# Variants of a nanobody against a putative bacterial tRNA (cytidine(34)-2'-O)-methyltransferase

Target sequence: MALNIALIQPQIPPNTGSIARLCVATDTPLHLIEPLGFSIADAEVRRAGLDYWDRLDLWVHPDWFAFRDAMNRGRCLYFSAKATESYLNAPYRSNSCLVFGSETEGMPLRILEKHPDQCFTIPMTGPVRSLNLANAVSIVLYEALRQTGRESAAGSQESASSGDLLQTPDS

Starting nanobody, numbered sequentially along its chain: QLQLVESGGGLVQAGGSMRLSCAASGFTLILSMGWHRQAPGKQRELVAKIAGGSIYYDDSVKGRFTISRDNTKNTVYLQMNSLKVEDTAVYYCAALDKQGTIKRYYWGQGTQVTVSS

All structures here are computed, so every effect on binding is a prediction rather than a measurement.

## Leu29→Phe

Leu29→Phe, in the nanobody's CDR1, leaves predicted affinity essentially unchanged. Neither side chain makes lasting contact with the target, which probably explains why the added bulk matters little. The starting design remains the current lead.

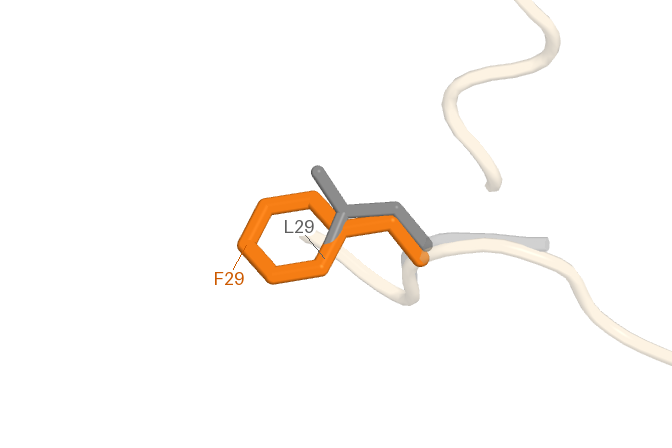
Leu29→Phe, with the old side chain gray and the new one orange; target residues, blue in close-ups, are too distant to appear. In every panel, a dashed line is a polar contact in that particular model; the discussion ignores those that don't recur across predictions.

## Leu96→Ile and Lys103→Glu

Predicted affinity is far lower with Leu96→Ile and Lys103→Glu in CDR3. In the current lead, both positions rest against target Trp59, and Lys103 forms a salt bridge with target Asp57. The variant cannot be placed reliably. Repulsion between glutamate and Asp57 is a plausible cause, although the edits are not separated.

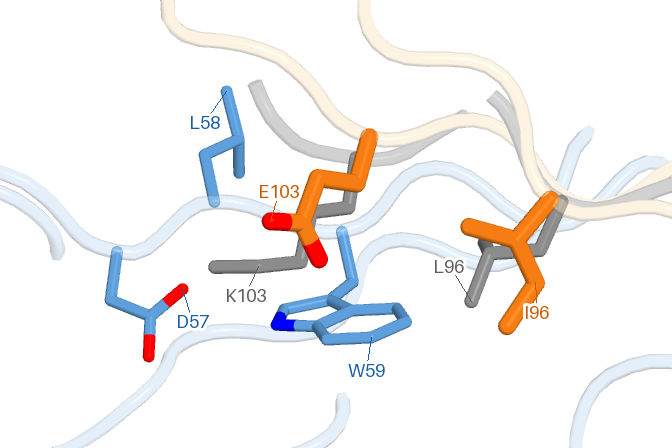
Lys103→Glu and Leu96→Ile beside target Asp57, Leu58 and Trp59.

## Ile102→Val and Arg104→Thr

Combining Ile102→Val with Arg104→Thr also gives much lower predicted affinity. Before these CDR3 edits, Ile102 touches target Leu58, while Arg104 pairs with target Glu34 and lies against Val60. No dependable pose emerges afterwards, perhaps because threonine lacks arginine's charge and reach.

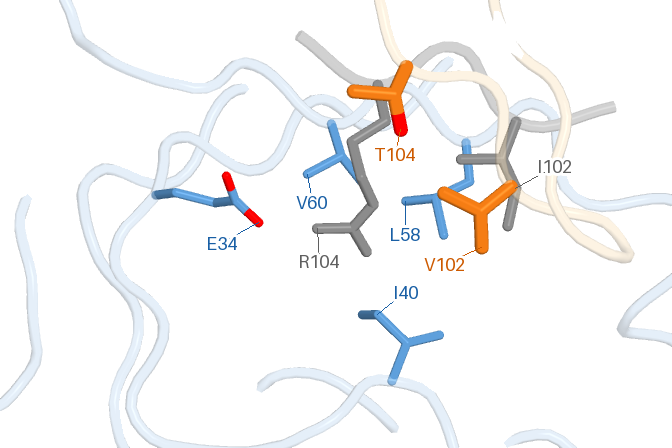
Ile102→Val and Arg104→Thr with target Glu34, Ile40, Leu58 and Val60.

## Ile102→Val

With Ile102→Val alone, predicted affinity is about the same, and the edit is not kept. Valine preserves the hydrophobic contact with target Leu58 despite being a carbon smaller. This points to Arg104→Thr as the main liability in the preceding pair.

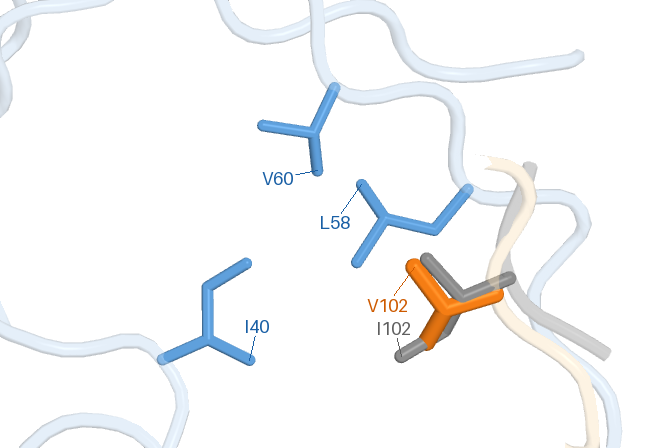
Ile102→Val near target Ile40, Leu58 and Val60.

## Lys103→Val and Tyr105→Val

Lys103→Val with Tyr105→Val sharply lowers predicted affinity. The original residues pair with a target strand through backbone hydrogen bonds, Lys103 to Leu58 and Val60, and Tyr105 to Val60. The variant's placement is uncertain. Valines could in principle keep those bonds, but would sacrifice the salt bridge to target Asp57 and the ring lying against target His61 and Pro62.

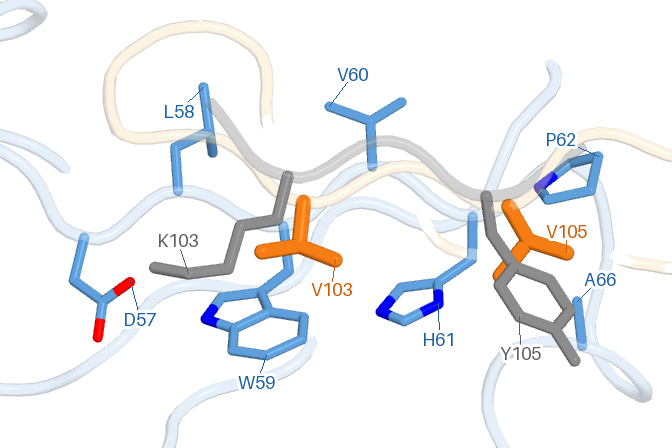
Lys103→Val and Tyr105→Val, superimposed on the earlier pose, along target Asp57 to Pro62.

## Thr101→Asn

Predicted affinity is higher with Thr101→Asn in CDR3, and this variant becomes the current lead. Threonine only grazes the target. Asparagine hydrogen-bonds to the backbone of target Trp53 and Leu56, rests against Asp54 and pairs its own backbone with Leu58, as the pose shifts. Its longer amide side chain seems to reach polar groups that threonine cannot.

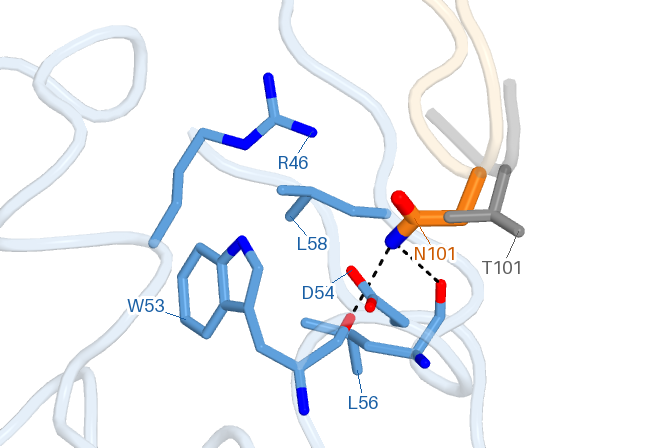
Thr101→Asn among target Trp53, Asp54, Leu56 and Leu58.

## Lys49→Val, Ile102→Leu and Tyr105→Lys

Together, Lys49→Val, Ile102→Leu and Tyr105→Lys give far lower predicted affinity. In the current lead, target Asp69 receives a salt bridge from CDR2 Lys49 and a hydrogen bond from Tyr105, while Ile102 meets target Leu58. Disrupting the contacts around Asp69 may explain why no convincing complex emerges, but no single edit can be blamed.

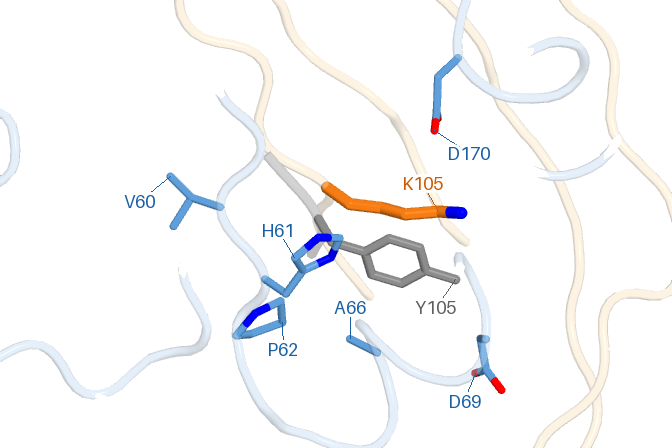
Tyr105→Lys near target Val60, Pro62, Ala66 and Asp69.

## Lys49→Thr and Asn101→Val

A large fall in predicted affinity follows Lys49→Thr and Asn101→Val. The binding geometry is unresolved, but threonine cannot replace the salt bridge to target Asp69, and valine's side chain cannot hydrogen-bond to target Trp53 and Leu56. Either loss could contribute.

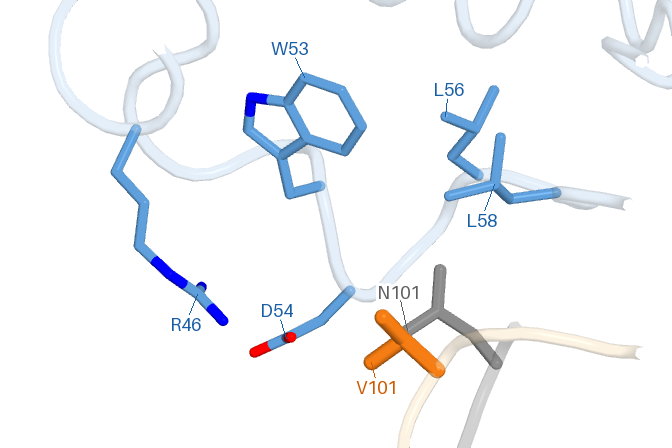
Asn101→Val beside target Trp53, Asp54, Leu56 and Leu58.

## Tyr56→His and Tyr105→Thr

The variant with Tyr56→His and Tyr105→Thr has higher predicted affinity, and both edits are carried forward. Nanobody position 56, in CDR2, has no persistent target contact before or after. Thr105 retains the backbone bond to target Val60 and trades tyrosine's contacts with Pro62, Ala66 and Asp69 for a hydrogen bond to His61. That bond may help, though neither edit is tested alone.

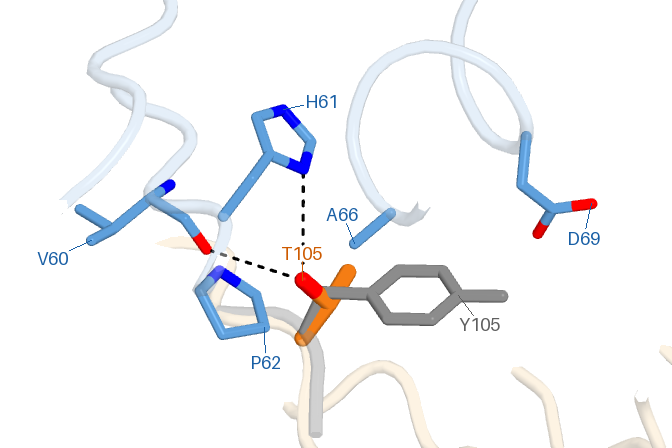
Tyr105→Thr with target Val60, His61, Pro62, Ala66 and Asp69.

## Thr105→Val

Thr105→Val makes predicted affinity much lower. The bonds to target Val60 and His61 disappear, and valine settles against target Ala70 and Leu165 in a shifted pose. Nanobody His36 and Lys49 lose their bonds to target Asp69, which pairs with framework Arg44 instead. Since valine nearly matches threonine in shape, the missing hydroxyl is the likely cause.

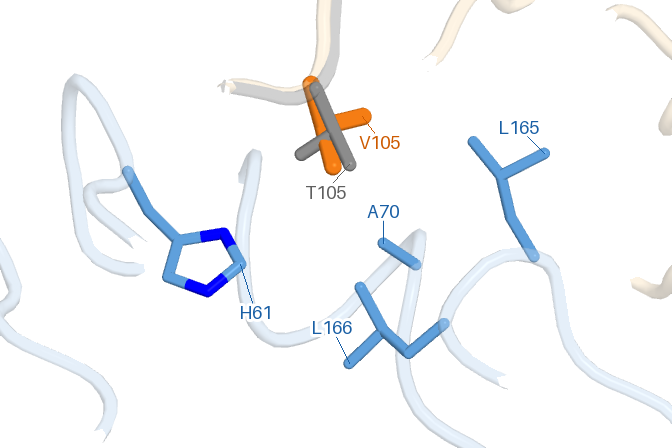
Thr105→Val, with the old binder superimposed on the new pose, near target His61, Ala70 and Leu165.

## Ile102→Trp, Lys103→Val and Arg104→Met

Predicted affinity drops steeply with Ile102→Trp, Lys103→Val and Arg104→Met. The edits remove the charges that pair with target Asp57 and Glu34, and put a bulky ring where isoleucine meets target Leu58. Without a trustworthy pose, lost salt bridges and crowding both remain possible explanations.

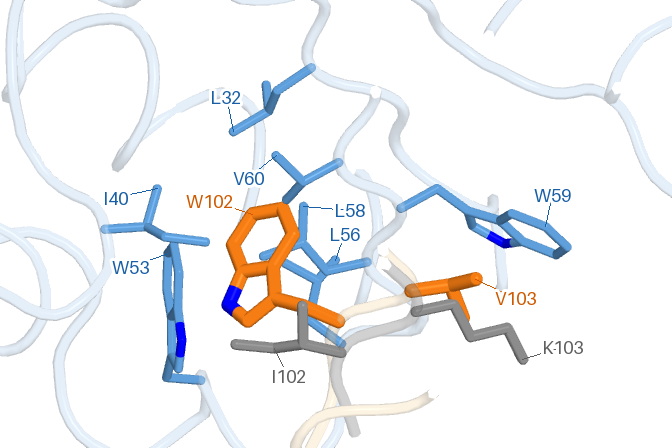
Ile102→Trp and Lys103→Val, overlaid on the earlier pose, near target Ile40, Leu58, Trp59 and Val60.

## Asn101→Ile and Ile102→Val

Asn101→Ile paired with Ile102→Val yields far lower predicted affinity. Ile101 touches target Trp53, Asp54 and Leu56 but makes none of asparagine's hydrogen bonds, while Val102 contacts target Leu58 and Val60. Elsewhere, nanobody Lys49 loses its salt bridge and Thr105 its bond to target His61. Because Val102 is tolerated in the starting design, the loss of the amide is the likelier cause.

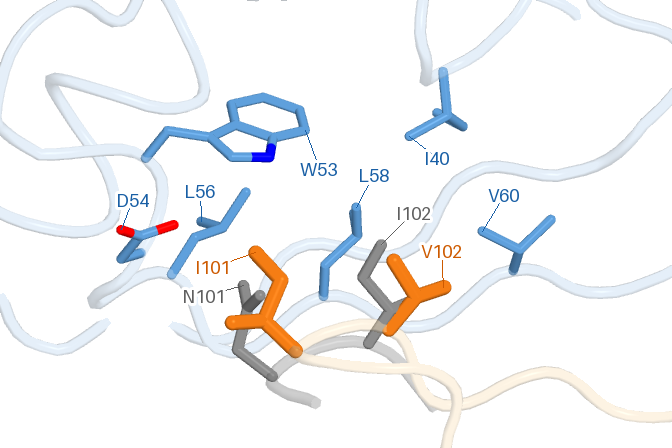
Asn101→Ile and Ile102→Val with target Trp53, Asp54, Leu56, Leu58 and Val60.

## Ile102→Leu and Lys103→Ile

With Ile102→Leu and Lys103→Ile, predicted affinity is again much lower. The nanobody adopts a different pose: Leu102 merely brushes target Glu34, and Ile103 lies on target Ile40 and Ala41. Lysine's salt bridge and strand pairing are both gone, suggesting that its charge helps hold CDR3 in register, although the leucine may share responsibility.

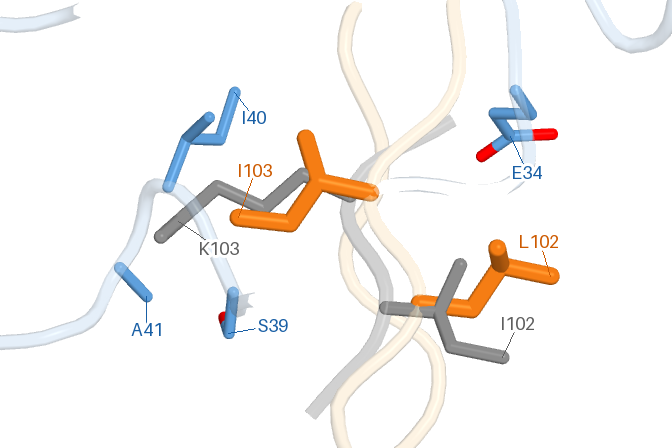
Lys103→Ile and Ile102→Leu, with the old binder overlaid on the new pose, near target Glu34, Ile40 and Ala41.

## Asn101→Ala, Ile102→Leu and Lys103→Met

The combination of Asn101→Ala, Ile102→Leu and Lys103→Met greatly lowers predicted affinity. Alanine lacks the amide that bonds to the target backbone, leucine alters the branching next to target Leu58, and methionine offers no charge to target Asp57. These are chemical inferences, since the complex is not modelled reliably.

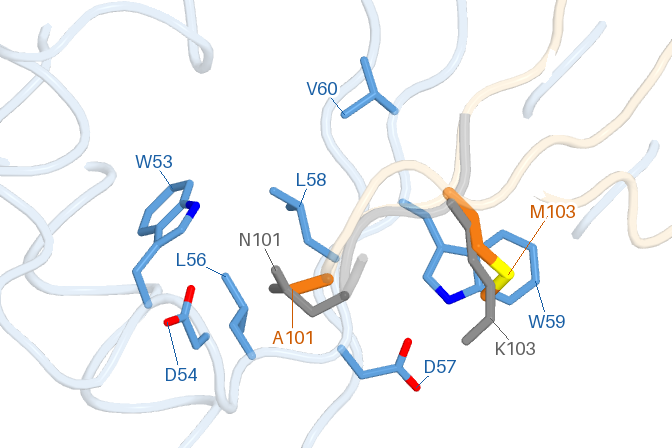
Lys103→Met and Asn101→Ala, placed on the earlier pose, with target Trp53, Leu56, Asp57 and Trp59.

## Lys103→Trp and Thr105→Leu

Predicted affinity is far lower for Lys103→Trp with Thr105→Leu. Hydrophobic side chains replace the polar partners of target Asp57 and His61, and no clear binding mode remains. Extra nonpolar surface apparently cannot compensate for those interactions.

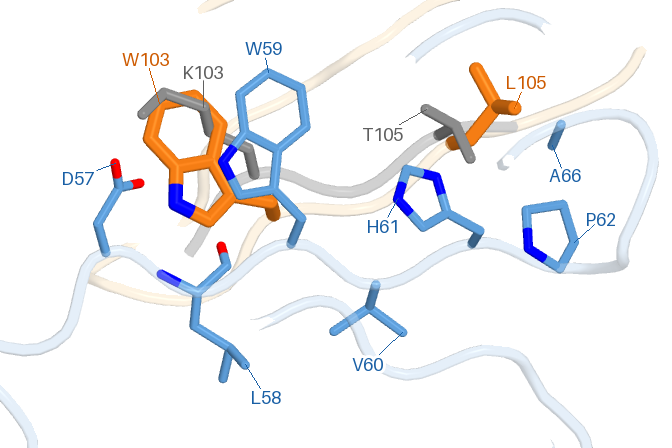
Lys103→Trp and Thr105→Leu, superimposed on the earlier pose, along target Asp57 to Pro62.

## Thr28→Ser, Leu96→Met and Thr105→Tyr

Thr28→Ser, Leu96→Met and Thr105→Tyr give higher predicted affinity, and all three enter the current lead. CDR1 position 28 makes no sustained contact with either side chain. Met96, like leucine, lies against target Trp59, where its flexibility may improve the fit. Tyr105 keeps the backbone bond to target Val60, gives up the His61 bond, packs against Pro62, Ala66 and Asp69, and hydrogen-bonds to Asp69. Since gains accompany both removing and restoring tyrosine, the companion edits may matter, and the contacts do not settle which residue suits position 105 better.

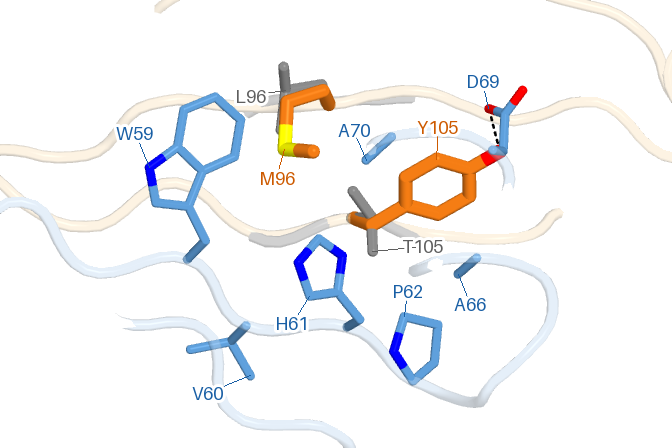
Thr105→Tyr and Leu96→Met with target Trp59, His61, Pro62, Ala66 and Asp69.

## His56→Glu, Met96→Leu and Lys103→Arg

Predicted affinity is lower with His56→Glu, Met96→Leu and Lys103→Arg. Nanobody position 56 still has no stable contact, Leu96 still meets target Trp59, and arginine reproduces lysine's interactions, including the salt bridge to target Asp57. The contacts do not explain the decline, though the retained charge may be why it is milder than in other variants that replace Lys103.

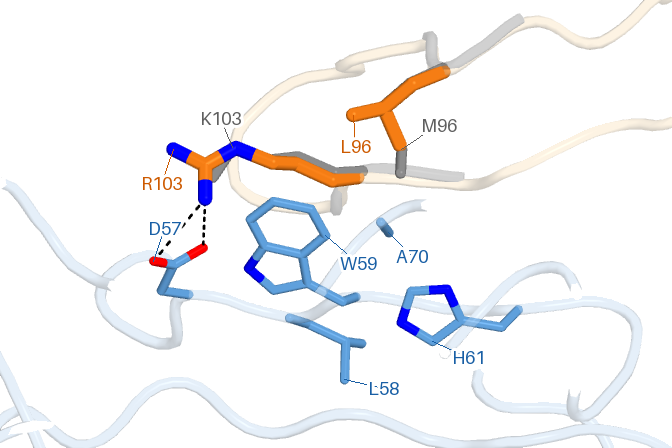
Lys103→Arg and Met96→Leu near target Asp57, Leu58 and Trp59.

## Asn101→His, Lys103→Pro and Arg104→Phe

Asn101→His, Lys103→Pro and Arg104→Phe leave predicted affinity far lower. No credible pose results. Proline lacks the backbone NH used in strand pairing, the charged partners of target Asp57 and Glu34 are removed, and histidine may fit poorly where asparagine meets the target backbone.

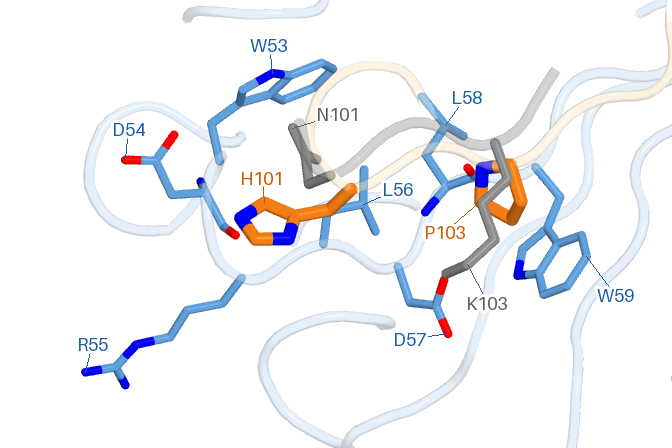
Asn101→His and Lys103→Pro, overlaid on the earlier pose, along target Trp53 to Trp59.

## The combined edits: Thr28→Ser, Tyr56→His, Leu96→Met and Thr101→Asn

The best design overall carries these four edits, with a confidently modelled interface and far higher predicted affinity than the start.

Its sequence is: QLQLVESGGGLVQAGGSMRLSCAASGFSLILSMGWHRQAPGKQRELVAKIAGGSIHYDDSVKGRFTISRDNTKNTVYLQMNSLKVEDTAVYYCAAMDKQGNIKRYYWGQGTQVTVSS

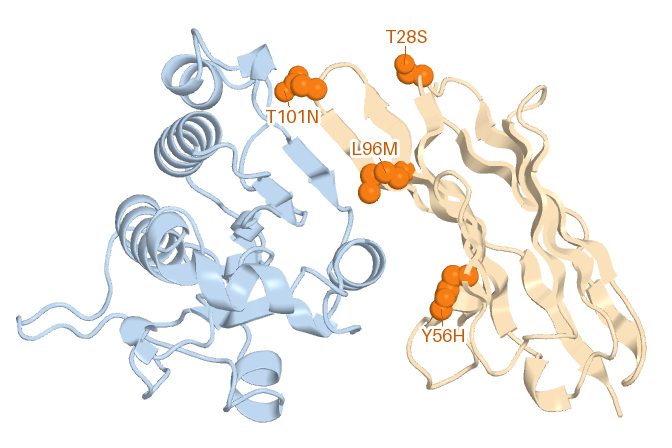
The whole final complex, with the target pale blue, the binder pale orange and side chains that differ from the start as orange spheres.

The predictions favor a CDR3 that pairs its backbone with the target strand at Leu58 and Val60, secured by polar side chains. On the nanobody, this means asparagine at 101 to reach the target backbone, and positive charges at 103 and 104 for target Asp57 and Glu34. Position 105 suits a hydroxyl-bearing tyrosine or threonine. Moderate hydrophobic residues complete the fit: isoleucine or valine at 102 against target Leu58, and methionine or leucine at 96 against target Trp59.

Outside CDR3, nanobody His36 and Lys49 hold target Asp69, while framework Gln43 and Trp107 lie against the same target helix. The changes to avoid, according to the predictions, are hydrophobic replacements of the polar anchors at 101 and 103 to 105, loss or reversal of the salt-bridging charges, and probably proline within the paired strand, although most of this evidence comes from combined edits.